Student: The target is a DUF4019 domain-containing protein from a Gammaproteobacteria bacterium: MSVKCLKSGFAHICLFAAMFMLLACEKTLEVDPNEVAGSFYTHLKNKDFEAASQMLSEGILGTASRQRWIDFMANVQTDLGGLKNIRIRNVETNTVRAGRMFTFDVSGQYENGNSAETLTLFQSLSASDLEIVSYVVKANGLKAVVPY

The starting antibody Fv, with heavy (HC) and light (LC) chains each numbered sequentially, is: VH: DVQLQESGPSLVKPSQTLSLTCSVTGDSITGKLWSWIRKFPGNRLEYMGFVYLDILFFYNPSLKSRISITRDTSKNQYYLDLNSVTTEDTATYYCANHREGYWGQGTLVTVSA VL: DIVLTQSPATLSVTPGNSVSLSCRASQSIDKALHWYQQKSHESPRLLIKYATTLASGIPSRFSGSGSGTDFTLSINSVETEDFGMYFCQQVWNQPYTFGGGTKLEIK

This is the structural model for those sequences.
């Protein structure tokens, strides 16, 4: 966004506009991807797959229906047992032209096995929300296939 | 006003487990991300890890899997357990909520034979 | 891990003068940097969020600037209560690392 300054009064406006842009950027940066990831995995742990699916982006829902994603999430826990916890191995943050990408590389502990998982969140430049744009699970004994 | 207070032993012997409690008043711990951070002699700070909603955990790999962070929401407390300590674990330990910038006053823990 | 390098290690200033403290990141972290003040035997106090946003209750003589890899905390007209340690922390990638600190002391 361009900021246009007038004389002394506009200098104050430019400062306030810059402060608003900084507060908006800070507010966007203050959306904590760990809390969004935690909410998603909490839904999975509680087997509330409908709620988990509501966090999926329109982009990921273009690859398969919401119901197929719900079925996938449920089948992961059918194959591996109930989800117990998620340990972050790495989070890679990338700023791209359209916004910010947060890629969580995690290990999942399930009742009957462990997984390596990738959860990718995206936040557009103007959005305060993060959405899931990728959710991948790999584990021994996993029969469920990521819907694509 | 949110207040965080660390409690636990000030002296721990090598090979023992260091166990600390963070008591939080003025807000519920349930929906927030809670961290442990330590400051070594010489003012070097180290982010140790966090717990969120009892489901999502990060532990600094520098701690070589010796760390566990847990919560008790009924007591509004969260805990640090650091196993197999050595004298290199001597530090001031802080509980914190990094998102809101709240820190406890810190507790010095000395690891000494 | 992202390394934060603070300089100078010690900064001596006469009250009333202005100072700038530097923090450099080993990779771009956008504006994901916080500044803290810590006085002896006190908890750290958040001064600046996300490189430039003044935290609640912090005097306006504090300001932050920078983006990417180079960050500055500025104190306009240092007061006697400002002496102490100053740390930067990155909140871009875990672990959320800290700089080595700058000691602000009376000249």

Tutor: All structures and binding outcomes here are computational predictions, and none has been measured.

Student: What does LC D30→L, in CDR-L1, do?

Tutor: Predicted affinity increases, and this candidate becomes the reference, the design that further changes build on. The aspartate forms a salt bridge with target R100, whereas leucine rests against that arginine. LC W92 also gains contact with it, though LC N93 loses a hydrogen bond to the backbone of target T93. Packing around the long arginine side chain seems to be worth more than the short aspartate's charge pairing.

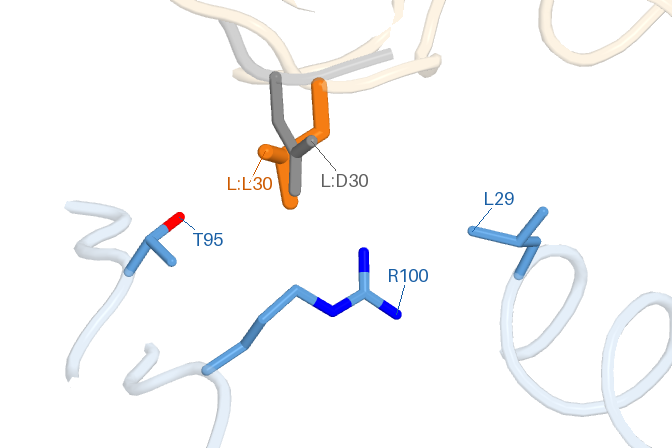
LC D30→L near target L29, T95 and R100, with the old side chain gray, the new one orange and target residues blue. These views use one predicted model apiece and draw its polar contacts as dashes; the discussion ignores those that don't recur across predictions.

Student: How about HC F50→N, Y52→K and F57→W in CDR-H2, with LC Y50→N in CDR-L2?

Tutor: This is expected to be a far weaker binder, so the reference stands. In the reference, HC F50 lies against target N34 and I88, HC Y52 against target E35 and G38, HC F57 against target N85, and LC Y50 against target L29 and E30. The candidate cannot be placed reliably, so its contacts are unknown. Replacing three aromatic rings with polar side chains plausibly removes too much packing, but no single change can be blamed.

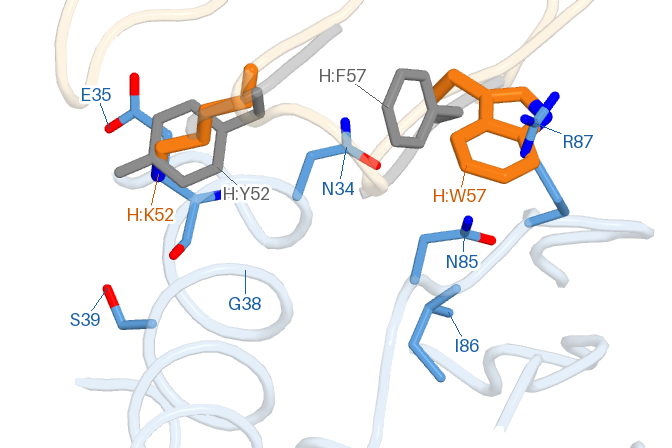
HC F57→W and Y52→K, overlaid on the reference pose, near target E35, G38, N85 and R87.

Student: And LC W92→S alone, in CDR-L3?

Tutor: Predicted affinity decreases, and tryptophan stays. Its broad ring covers target T93 and R100, while serine offers a backbone hydrogen bond to target T93. New contacts from HC R99 to target V31 and LC L30 to target T95 apparently cannot make up for the ring.

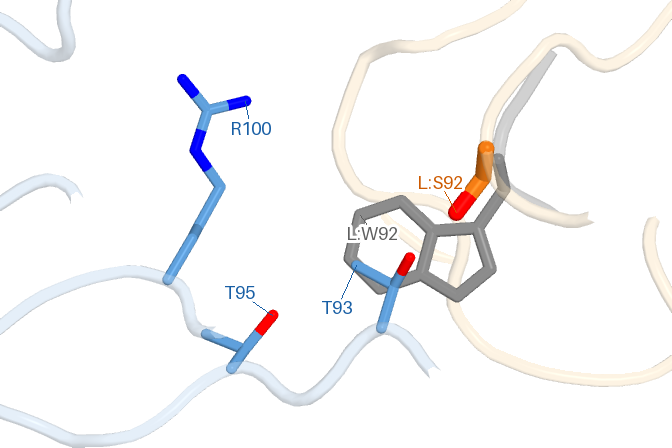
LC W92→S beside target T93, T95 and R100.

Student: What happens with HC I55→V and F57→E plus LC W92→F and Y96→K?

Tutor: The candidate is expected to be a weaker binder and is set aside. HC V55 keeps the backbone hydrogen bond to target I86, and HC E57 adds a salt bridge to target R87. However, the smaller LC F92 ring no longer reaches target R100, and LC K96 trades tyrosine's hydrogen bond to target N34 for a glancing contact with target D32. The light-chain losses may outweigh the new charge pair.

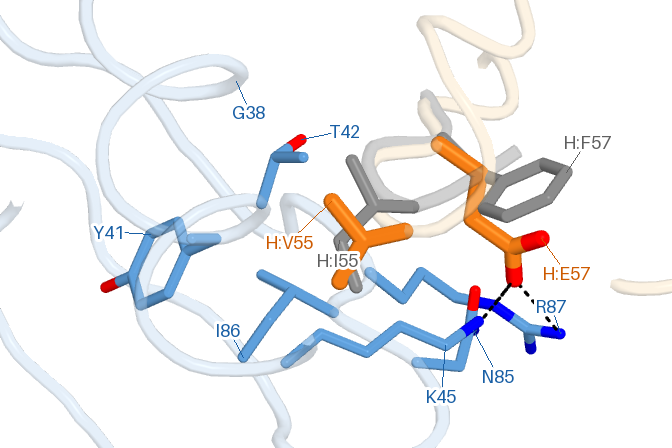
HC I55→V and F57→E with target Y41, K45, N85, I86 and R87.

Student: What about HC D54→R in CDR-H2 with LC T53→S in CDR-L2?

Tutor: Predicted affinity decreases sharply, so neither is kept. HC D54 only brushes target K45 and K84, but arginine brings a positive charge close to target K45. The LC change gives up just a faint contact with target E26. Repulsion is the likelier explanation, although the changes are not separated.

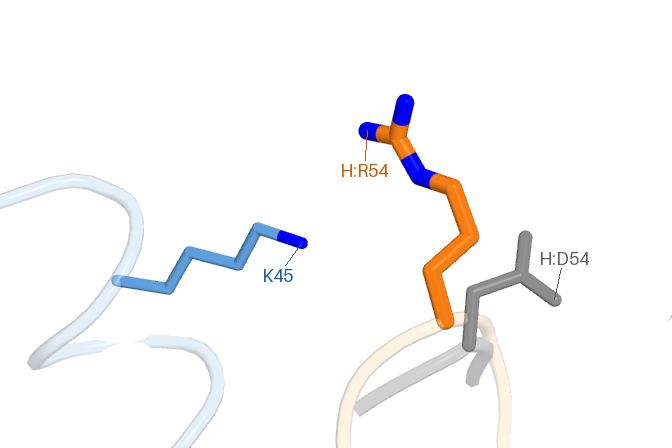
HC D54→R next to target K45.

Student: Suppose the candidate has HC L33→F in CDR-H1, HC Y52→D and L56→D, and LC Y50→F.

Tutor: It is expected to bind far more weakly, and the reference holds. No trustworthy bound arrangement emerges. In the reference, HC L33 only grazes the target, but HC L56 nestles among target N34, G38, I86 and I88, and HC Y52 lies against target E35. Aspartates could bury a charge at the first of those sites and repel the glutamate at the second, though that is inference from the old contacts.

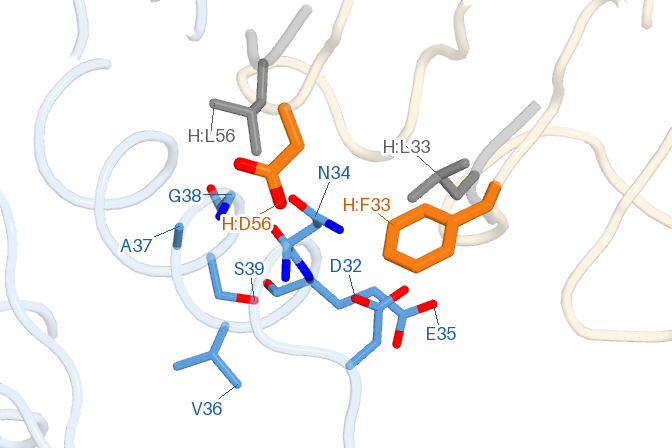
HC L56→D and L33→F, overlaid on the reference pose, near target D32, N34, E35 and G38.

Student: How does HC R99→P in CDR-H3 fare alongside LC Y50→D?

Tutor: There is a large decrease in predicted affinity, and both are dropped. HC R99 donates a hydrogen bond to the backbone of target E30, which proline cannot do. LC D50 would replace a ring lying on target L29 and E30 with a negative charge beside that glutamate. Either could matter, but the candidate's placement is too uncertain to tell.

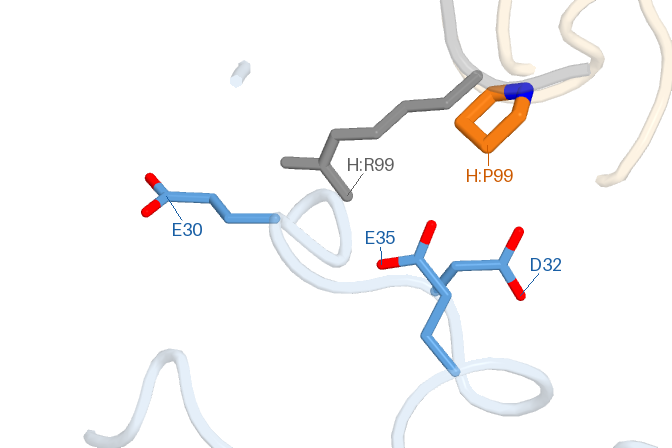
HC R99→P near target E30, D32 and E35.

Student: And the neighboring change, HC H98→G?

Tutor: Predicted affinity is about the same, so the reference keeps histidine. It only skims target D32, and glycine makes no lasting contact. HC L53 picks up contact with target T42, with no clear net benefit. The histidine side chain appears dispensable.

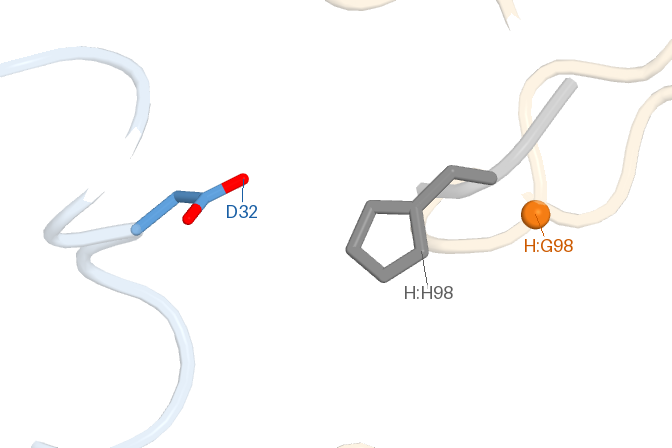
HC H98→G beside target D32.

Student: What comes of pairing HC F57→E with LC N93→T in CDR-L3?

Tutor: This candidate is expected to be a stronger binder and becomes the reference. HC E57 preserves the backbone hydrogen bonds to target I86 and I88, while its side chain adds a hydrogen bond to target N85 and a salt bridge to target R87. An acid plausibly suits this polar, positively charged side of the strand better than a ring does. LC T93 still bonds to target T93 and also reaches the backbone of target V91. Either change, or both, could supply the gain.

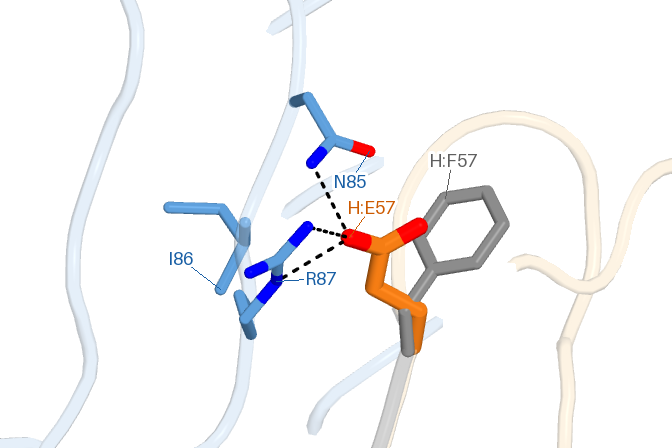
HC F57→E along target N85, I86 and R87.

Student: What does HC I55→V do by itself?

Tutor: It leaves predicted affinity essentially level, and the reference is unchanged. Valine, one carbon smaller, loses packing against target L83, N85 and I86 but gains target T42. It retains target Y41 and K45 and the backbone bond to target I86, so either branched hydrophobic residue seems to serve.

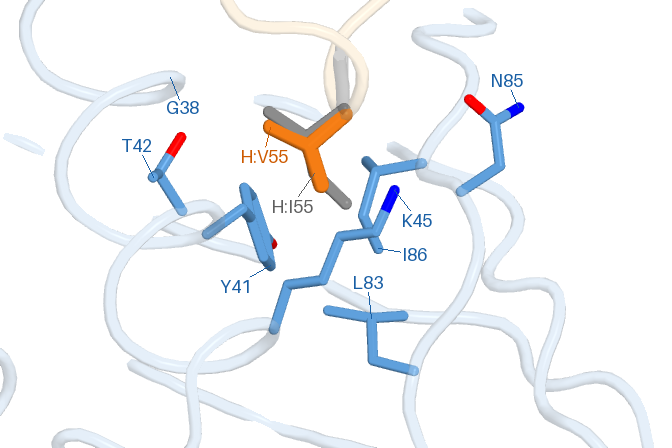
HC I55→V among target Y41, T42, K45, L83 and I86.

Student: And HC I55→V together with LC A32→D in CDR-L1?

Tutor: Predicted affinity decreases steeply, so the pair is discarded. Since valine alone is neutral, the aspartate is implicated. LC A32 makes only slight contact with target L29, while LC D32 forms a salt bridge with target R100, so the contacts do not explain the loss. One possibility is that a larger, charged group is costly to fit and strip of water there.

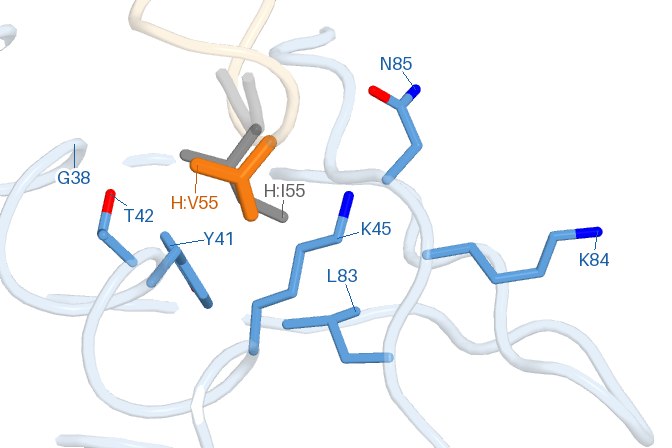
HC I55→V near target Y41, T42, K45 and K84.

Student: What if HC I55→V and H98→G come with LC L30→E and Q94→M?

Tutor: Predicted affinity increases, and all four enter the reference. LC L30 is only loosely touching target T95 and R100 by this point. Glutamate hydrogen-bonds to the threonine and both lies along the arginine and pairs with its charge, perhaps because it reaches farther than the original aspartate. LC M94, like the glutamine before it, hardly meets the target. Each HC change is neutral alone, which makes LC E30 the most plausible contributor, though it is not isolated.

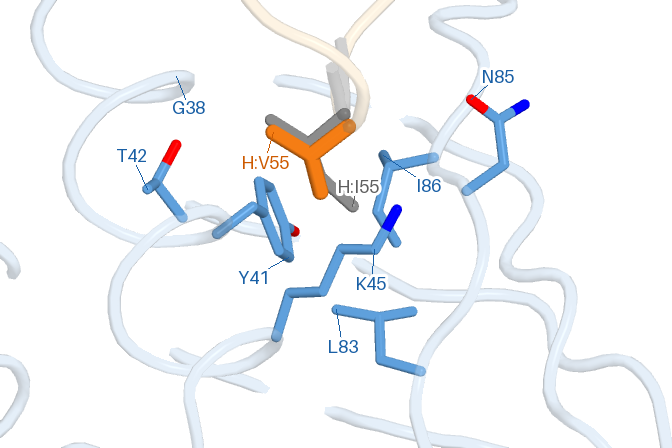
HC I55→V with target G38, Y41, T42, K45 and I86.

Student: How about HC F58→Y in CDR-H2 with the reversal LC T93→N?

Tutor: Expected binding is much the same, and neither is adopted. Both rings at HC 58 sit against target I88. LC N93 keeps a hydrogen bond to target T93 and bonds to that residue's backbone in place of target V91's, while LC E30 loses its packing against target R100. Both positions seem tolerant of these substitutions, unless their effects cancel.

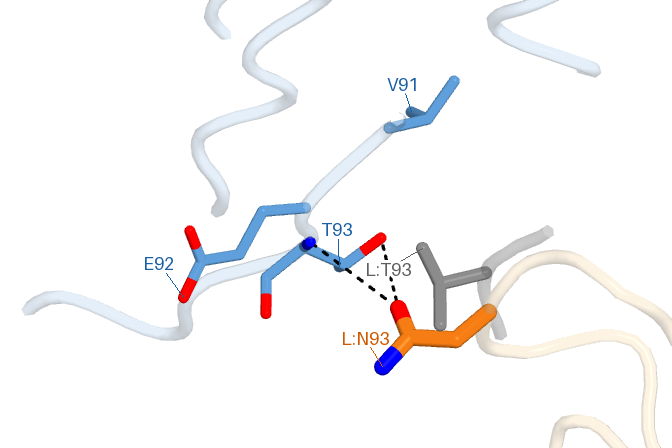
LC T93→N beside target V91, E92 and T93.

Student: What do HC D54→E and F58→L do together?

Tutor: They give what is expected to be a much weaker binder, so the reference remains. HC E54 keeps a backbone hydrogen bond to target K45 but loses the salt bridge that aspartate now makes there. HC L58 still touches target I88, while LC K31 loses its salt bridge to target E26. The lost charge pairs may be responsible, but so may the missing ring.

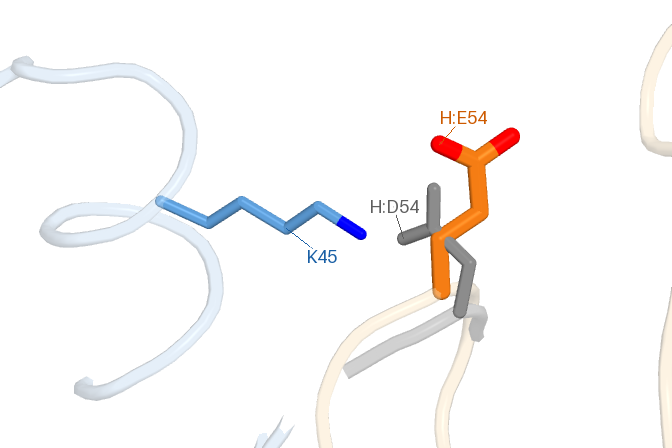
HC D54→E next to target K45.

Student: Which design comes out best overall?

Tutor: The current reference, whose predicted affinity is far above the starting design's and whose interface is modelled with confidence. It carries HC I55→V, F57→E and H98→G, with LC D30→E, N93→T and Q94→M.

Its sequence is: VH: DVQLQESGPSLVKPSQTLSLTCSVTGDSITGKLWSWIRKFPGNRLEYMGFVYLDVLEFYNPSLKSRISITRDTSKNQYYLDLNSVTTEDTATYYCANGREGYWGQGTLVTVSA VL: DIVLTQSPATLSVTPGNSVSLSCRASQSIEKALHWYQQKSHESPRLLIKYATTLASGIPSRFSGSGSGTDFTLSINSVETEDFGMYFCQQVWTMPYTFGGGTKLEIK

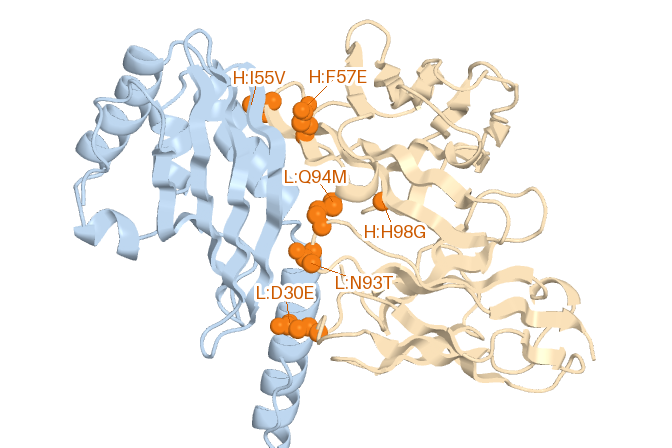
The whole final complex, with the target pale blue, the binder pale orange and side chains that differ from the start as orange spheres.

Student: So what does this target want from a binder?

Tutor: The predictions favor a CDR-H2 that pairs its backbone with the target strand at I86 and I88. Around that pairing they favor aromatic HC F50 and Y52 and hydrophobic HC L56 against the neighboring helix, isoleucine or valine at HC 55, and phenylalanine or tyrosine at HC 58. On the light chain, they favor the large W92 ring over target T93 and R100, with a small hydrogen-bonding residue at LC 93. The best candidates also retain LC Y50, LC Y96 and HC R99.

Acids are favored at particular places: HC D54 by target K45, HC E57 by target R87, and LC E30 by target R100, although the support comes from combined changes. The predictions disfavor serine at LC 92 and aspartate at LC 32, despite its salt bridge. They also go against combinations that put arginine or glutamate at HC 54, or that replace the hydrophobic and aromatic core with polar or charged side chains.